# Editing a nanobody against a cupin domain protein

The target, a cupin domain protein from Lentisphaerota: MLKKSTESRLEVRNNVRGGSGDAAFHHIWSKGTELNPNMRLCARIVLEPGCSIGYHIHEKEDEIYYILSGTAETGDNGEVRVLHPGDSTLTRSGEGHSILCKGPEKLEILAVIVAYS

The starting binder, a nanobody: QVQLVESVGGLVQPGDSLRLSCAASGPNFGSYTIAWFRQVPGKEREFVSHIDVNGKTNYADSVEGRFTISRDSAKRTVYLQMNTLAPEDTAAYYCAAVYLGISRNVKEKYYHSWGQGTLVTVSS

The two are predicted to dock like this:
Amino acid sequence: MLKKSTESRLEVRNNVRGGSGDAAFHHIWSKGTELNPNMRLCARIVLEPGCSIGYHIHEKEDEIYYILSGTAETGDNGEVRVLHPGDSTLTRSGEGHSILCKGPEKLEILAVIVAYS
Amino acid sequence: QVQLVESVGGLVQPGDSLRLSCAASGPNFGSYTIAWFRQVPGKEREFVSHIDVNGKTNYADSVEGRFTISRDSAKRTVYLQMNTLAPEDTAAYYCAAVYLGISRNVKEKYYHSWGQGTLVTVSS
Repeated sequence: MLKKSTESRLEVRNNVRGGSGDAAFHHIWSKGTELNPNMRLCARIVLEPGCSIGYHIHEKEDEIYYILSGTAETGDNGEVRVLHPGDSTLTRSGEGHSILCKGPEKLEILAVIVAYS
Repeated sequence: QVQLVESVGGLVQPGDSLRLSCAASGPNFGSYTIAWFRQVPGKEREFVSHIDVNGKTNYADSVEGRFTISRDSAKRTVYLQMNTLAPEDTAAYYCAAVYLGISRNVKEKYYHSWGQGTLVTVSS
């Protein structure tokens, strides 16, 4: 299967996980229709400066953030770190994370969630 | 890493008011959800209140209507105004923080930075 970037499904969510502002989810492949049932997310997420996804804990799943562009500030199990394009985080079952667009440029991340069987 | 210091608590009478403060130092104060927890000896810490990064507040049922949490960003301080205090409010009060926390973070496991605690005693 092939998808052009202009064919991604856009979902704008406010206060994701209690974070600030909006997050634009450009679903590369849609859960429930295109993805294997264990793949719960495969999206390019766009955050404007000062917008964030709030701290949350994953259960029985992994989440990867891969920084495509912009500067992120992440909370990773209580440790605050700055991420640049090419950097990534892996959050596993029982672990938590958050992510903020530092600015001045928008933040674009690839987000993938894989559930444990 | 944010560091938290609670104000001195006190001994008060039933029906009295007391205000606690939590002074924060370190980077990124505005990006932290700040909470108050309390602990009676021999029991687990229980959630009292928090104020999140969006300024939204949340309260335990036992204190709602009597306690008010607020934030002063210029002073890098969070306050807990405790009105109509009763003997059941006697506890060690702890200030806690989580980076970019959500309004549903009411359990102590979500909070990574903690103050040393301050004792509030309500006597008859």

Numbering runs sequentially along each chain rather than by antibody convention. All structures and outcomes here are computed predictions, not laboratory measurements.

The target site combines loop residues, including Arg17 to Ser20 and Tyr55, with strand residues, including Ile57, Glu73 to Gly75, Val80 and Ser98 to Leu100. The binder reaches it mainly through its CDR3 loop.

The starting binder is the first lead, and edits carry forward only when a variant replaces the current lead. Residues belong to the binder unless marked as the target's.

## p.Val53Gln/p.Tyr99Phe

With these edits, predicted binding is about unchanged. In CDR3, Phe99 keeps tyrosine's packing against target Glu73, Thr74, Gly75 and Val80. It loses the hydrogen bond to target Glu73 but gains a backbone one to target Ser98, so the hydroxyl seems dispensable. In CDR2, Gln53 gives up valine's faint contact with target Ser20.

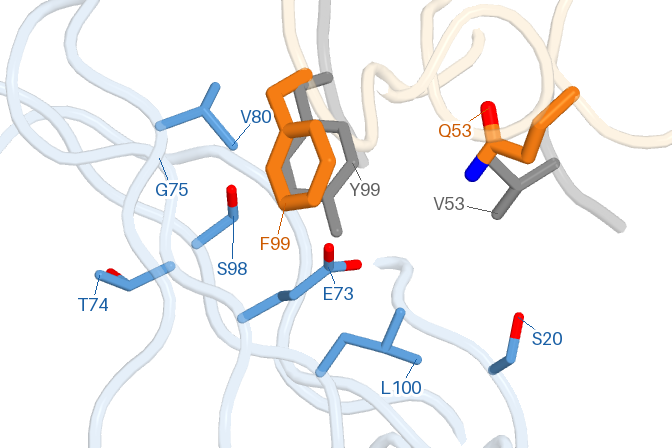
The p.Val53Gln/p.Tyr99Phe edits near target Ser20, Glu73 and Val80, with old side chains gray, new ones orange and target residues blue. Here and below, any dashes link polar atoms that lie close in one sampled model; the text follows the consensus of the predictions, so the two can differ.

## p.Val53Tyr/p.Ile102Asp

This variant is predicted to bind about as strongly as the current lead. Tyr53 adds hydrogen bonds to target Ser52 and the backbone of target Gly18 and Ser20. In CDR3, Asp102 keeps isoleucine's contacts with target Arg17 and Gly18 but loses target Gly54. The added bonds bring no evident net gain.

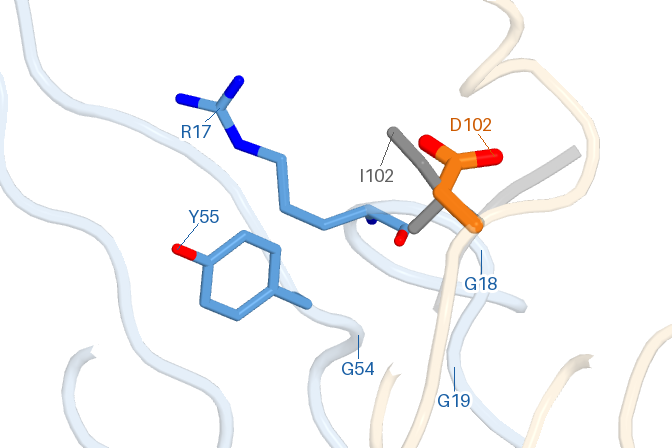
The p.Ile102Asp edit beside target Arg17, Gly18 and Gly54.

## p.Tyr99Met/p.Leu100Phe/p.Ile102Thr

These edits yield a much looser predicted binder, with no reliable placement. In the lead, Leu100 fits against target Ser52, Ser98 and Leu100, while its backbone hydrogen-bonds to that of target Tyr55. A bulkier residue here, or losing the neighboring ring, could disturb that fit.

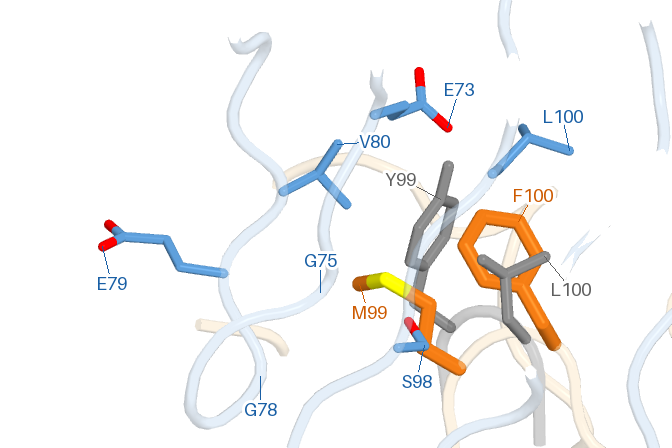
The p.Tyr99Met/p.Leu100Phe edits near target Glu73, Val80 and Leu100.

## p.Asn28Tyr/p.Asn54Leu

The computed outcome is essentially no change. In CDR1, Tyr28 rests against target Glu73 and Val80, which asparagine only grazes. In CDR2, Leu54 forfeits the hydrogen bond to target Ser20. Gain and loss may cancel.

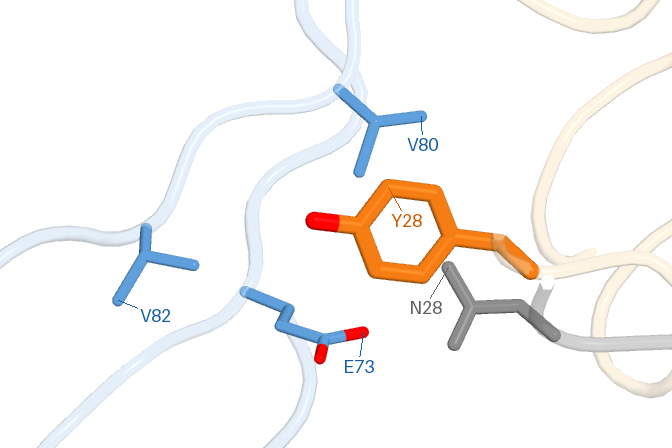
The p.Asn28Tyr edit beside target Glu73 and Val80.

## p.Tyr99Ser/p.Gly101Asn

This variant is expected to bind far less strongly than the current lead, and its position is uncertain. Serine is too small to cover the surface under Tyr99. Asn101 also adds bulk where glycine skims target Gly18 and Tyr55.

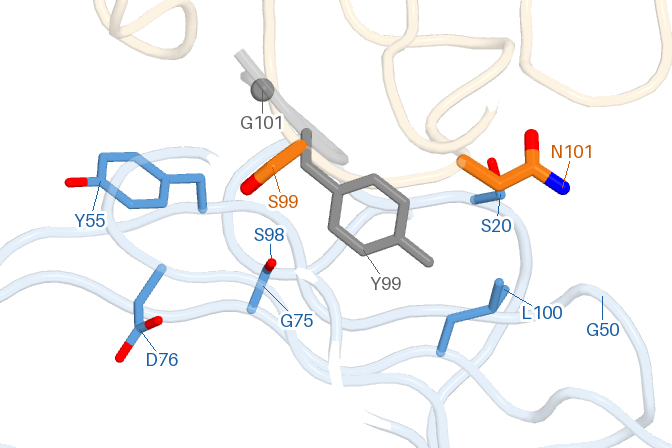
The p.Tyr99Ser/p.Gly101Asn edits near target Tyr55, Gly75 and Ser98.

## p.Tyr99Met/p.Leu100Tyr/p.Lys109Gln

This combination gives a much looser modelled binder, without a dependable pose. Again position 99 loses its ring while position 100 gains one. Replacing Lys109, which lies against target Ile57, may also contribute.

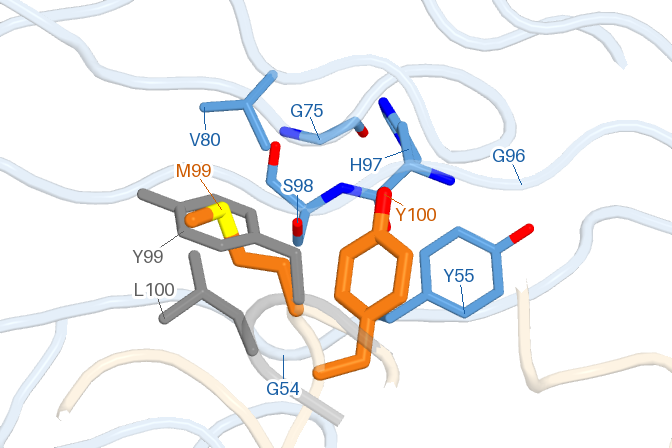
The p.Tyr99Met/p.Leu100Tyr edits, laid onto the lead's pose, near target Tyr55, Val80 and Ser98.

## p.Asn28His/p.Asn54Ser

Here the predicted outcome is a decline, and the binder's placement is unsettled. The edits replace light contacts with target Glu73 and Val80 and the hydrogen-bond partner of target Ser20. That bond was lost without net cost in the Leu54 variant, so the contacts do not readily explain this result.

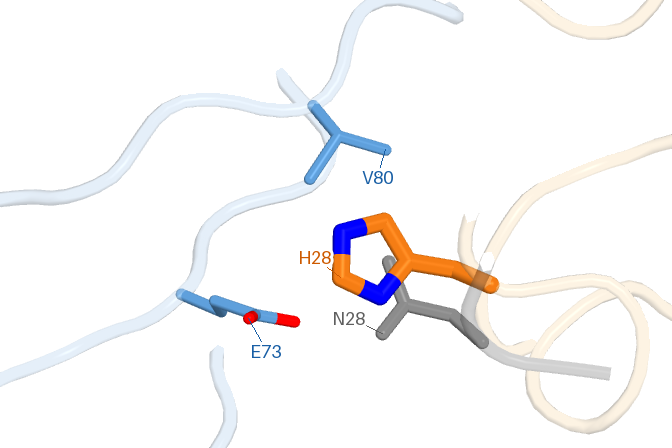
The p.Asn28His edit beside target Glu73 and Val80.

## p.Tyr99Phe/p.Ile102Val/p.Asn105Lys

This variant engages the target about as strongly as the current lead in the prediction. Phe99 again retains most of the ring's packing and gains a backbone hydrogen bond to target Ser98. Val102 keeps target Gly18 and Gly54 but loses target Arg17, and Lys105 drops a slight contact with target Tyr55. These losses appear affordable.

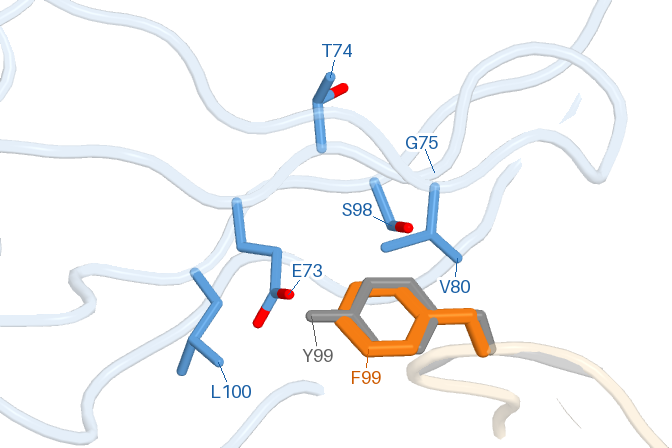
The p.Tyr99Phe edit beside target Glu73, Val80 and Ser98.

## p.Asn28Arg/p.Tyr99Asp/p.Ile102Phe

Together these yield a far looser predicted binder with no trustworthy pose. Asp99 removes the ring and could bring negative charge near target Glu73. Phe102 may crowd target Arg17 and Gly18, while the effect of Arg28 cannot be separated.

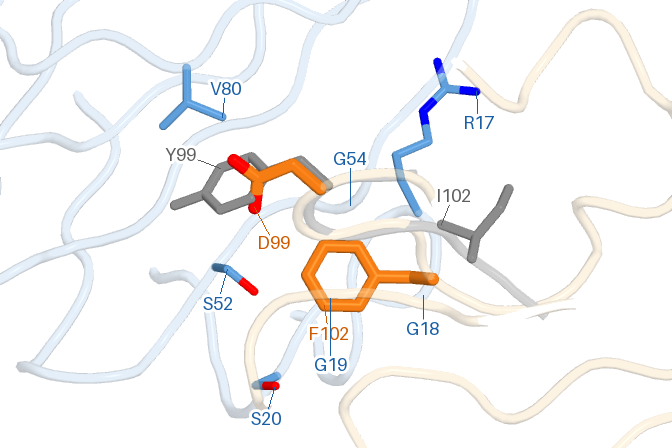
The p.Tyr99Asp/p.Ile102Phe edits, laid onto the lead's pose, near target Arg17, Gly18 and Val80.

## p.Tyr99Asn/p.Tyr110Trp

The computed outcome is a steep decline, leaving the pose unresolved. Asparagine lacks the flat face of Tyr99, and tryptophan may not fit where Tyr110 meets target Tyr55 and Ile57. Every nonaromatic replacement at 99 so far accompanies a large drop, though always alongside other edits.

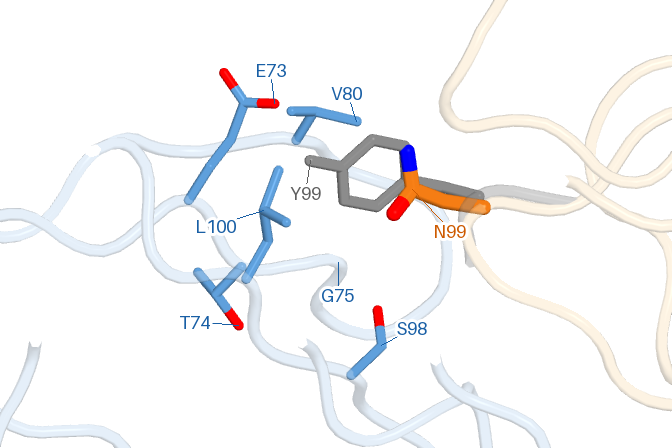
The p.Tyr99Asn edit, laid onto the lead's pose, near target Glu73, Gly75 and Val80.

## p.Val98Asn/p.Asn105Ser

This variant is predicted to bind much less strongly than the current lead and cannot be placed reliably. In the lead, CDR3's Val98 presses against target Tyr55, which Asn105 only brushes. Putting a polar amide against that ring is the likelier problem.

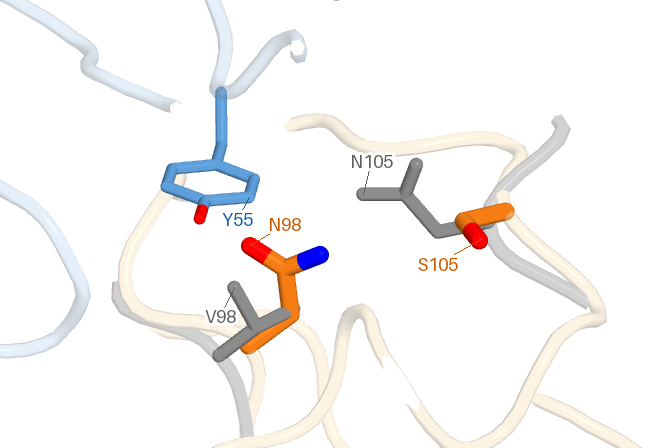
The p.Val98Asn/p.Asn105Ser edits, laid onto the lead's pose, beside target Tyr55.

## p.Val98Asn/p.Ile102Phe/p.Arg104Pro

These edits produce a much looser modelled binder of uncertain orientation. Valine's contact with target Tyr55 is again at stake, and position 102 grows bulkier. Arg104 has no lasting target contact, but proline could distort CDR3.

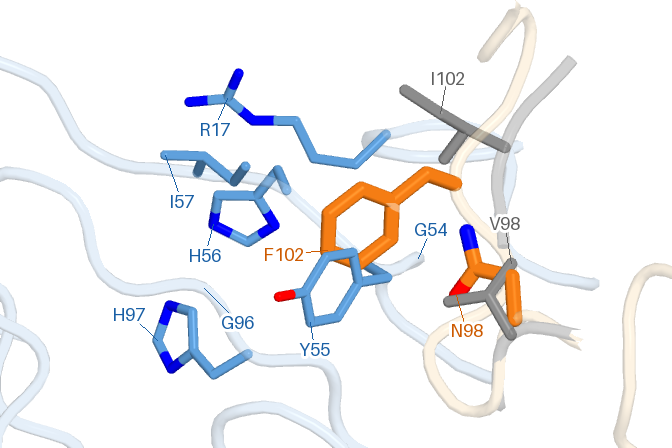
The p.Val98Asn/p.Ile102Phe edits, laid onto the lead's pose, near target Arg17, Tyr55 and Ile57.

## p.Lys56Arg/p.Val98Ala

Predicted binding falls sharply, and no convincing pose emerges. Lys56, in CDR2, makes no persistent target contact, and arginine preserves its charge. Suspicion therefore falls on Ala98, which is nonpolar but perhaps too short to support target Tyr55.

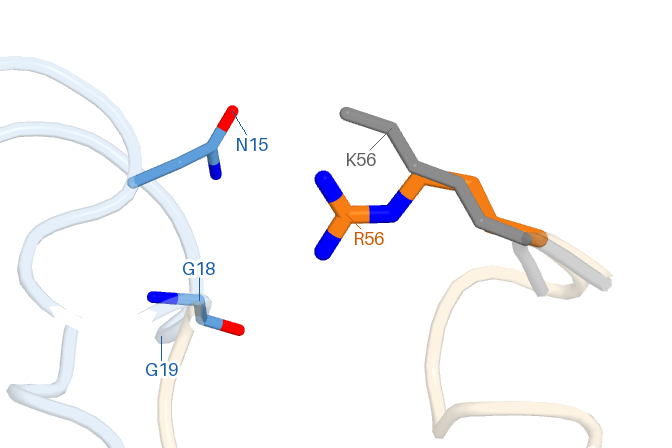
The p.Lys56Arg edit, laid onto the lead's pose, near target Asn15, Gly18 and Gly19.

## p.Tyr99Phe/p.Ile102Gly

This variant is predicted to bind far more strongly than the current lead and replaces it, carrying both edits forward. Phe99 keeps the ring's packing and again trades the hydrogen bond to target Glu73 for a backbone one to target Ser98. Gly102 only skims target Arg17 and Gly18, where isoleucine made firm contact.

Earlier Phe99 variants were neutral, which points to glycine or the pairing, although neither edit is tested alone. The contacts do not explain the gain; a flexible glycine may let CDR3 settle more comfortably.

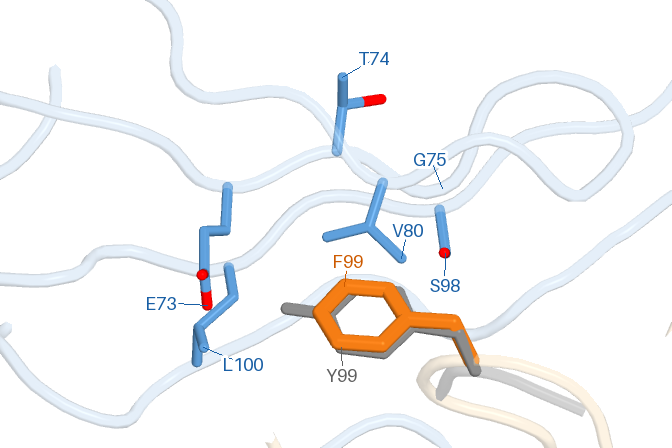
The p.Tyr99Phe edit beside target Glu73, Thr74, Val80 and Ser98.

## p.Tyr32Gln/p.Leu100Phe

This pair yields a far looser predicted binder than the current lead, with no secure placement. In the lead, CDR1's Tyr32 just reaches target Val80, whereas Leu100 nestles against target Ser98, Ile99 and Leu100. An aromatic at 100 now fails even with a ring at 99, suggesting limited room, though Gln32 may contribute.

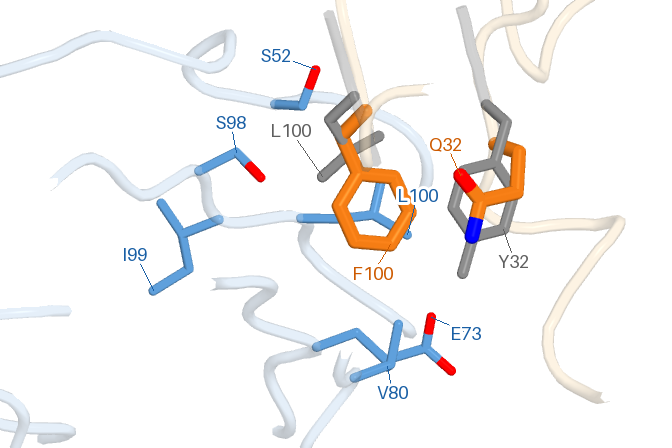
The p.Tyr32Gln/p.Leu100Phe edits near target Val80, Ile99 and Leu100.

## p.Ser31Leu/p.Val53Gln/p.Arg104Ile

The predicted outcome is an improvement, and this variant becomes the current lead with all three edits. In the previous lead, Arg104 lies near the like charge of target Arg17. Ile104 instead packs against that residue, plausibly relieving repulsion.

Leu31, in CDR1, and Gln53 touch the target only lightly, like the residues they replace. Unedited Asn28 also gains a hydrogen bond to target Glu73, so no single edit can take the credit.

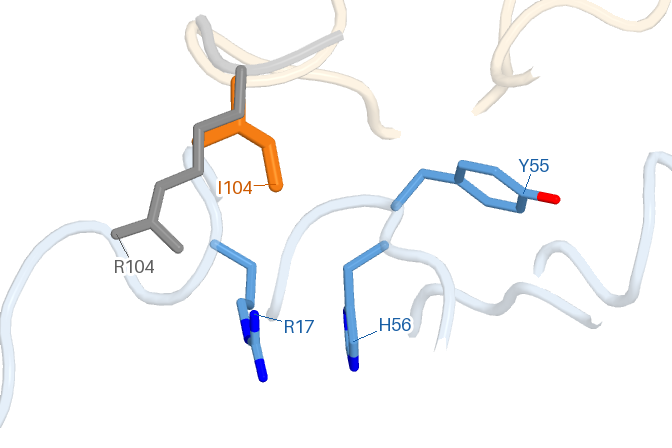
The p.Arg104Ile edit near target Arg17, Tyr55 and His56.

## p.Asn54Thr/p.Val98Tyr/p.Leu100Val

This variant is expected to bind far less strongly than the current lead, and its pose is indeterminate. Tyr98 may crowd target Tyr55, while Val100 may fall short of target Ile99 and Leu100. Thr54 also alters the hydrogen-bond partner of target Ser20.

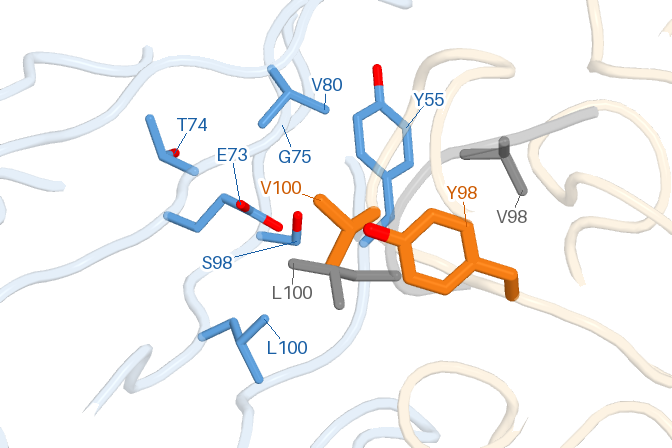
The p.Val98Tyr/p.Leu100Val edits near target Tyr55, Ser98 and Leu100.

## The final design

The best design carries p.Ser31Leu/p.Val53Gln/p.Tyr99Phe/p.Ile102Gly/p.Arg104Ile. It is predicted to bind far better than the start, with moderate confidence in the modelled interface.

Its sequence: QVQLVESVGGLVQPGDSLRLSCAASGPNFGLYTIAWFRQVPGKEREFVSHIDQNGKTNYADSVEGRFTISRDSAKRTVYLQMNTLAPEDTAAYYCAAVFLGGSINVKEKYYHSWGQGTLVTVSS

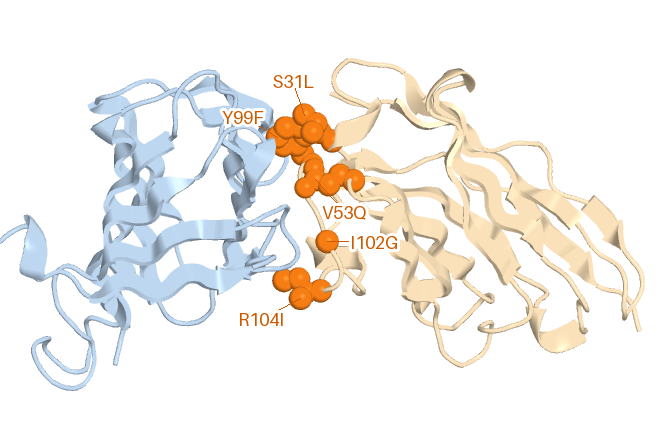
The final complex, with the target pale blue, the binder pale orange and side chains that differ from the start as orange spheres.

## What this target wants

The predictions favor a CDR3 gathered around target Tyr55. Val98, Tyr110 and His112 pack against it, while His112 and the Leu100 backbone hydrogen-bond to it, and Asn105 bonds to its backbone. Lys109 contacts target Ile57 and forms a salt bridge with target Glu59. At the edges, Asn28 and Asn54 hydrogen-bond to target Glu73 and Ser20.

The favored core has medium-sized nonpolar side chains, valine at 98 and leucine at 100, flanking an aromatic ring at 99 that covers target Glu73, Thr74 and Val80. Near target Arg17, the best predictions have glycine at 102, paired with Phe99, and nonpolar isoleucine at 104.

The predictions argue against losing the ring at 99, changing size or polarity at 98, resizing 100, and probably placing a bulky ring at 102 or positive charge at 104. Because every variant combines edits, each preference remains an inference.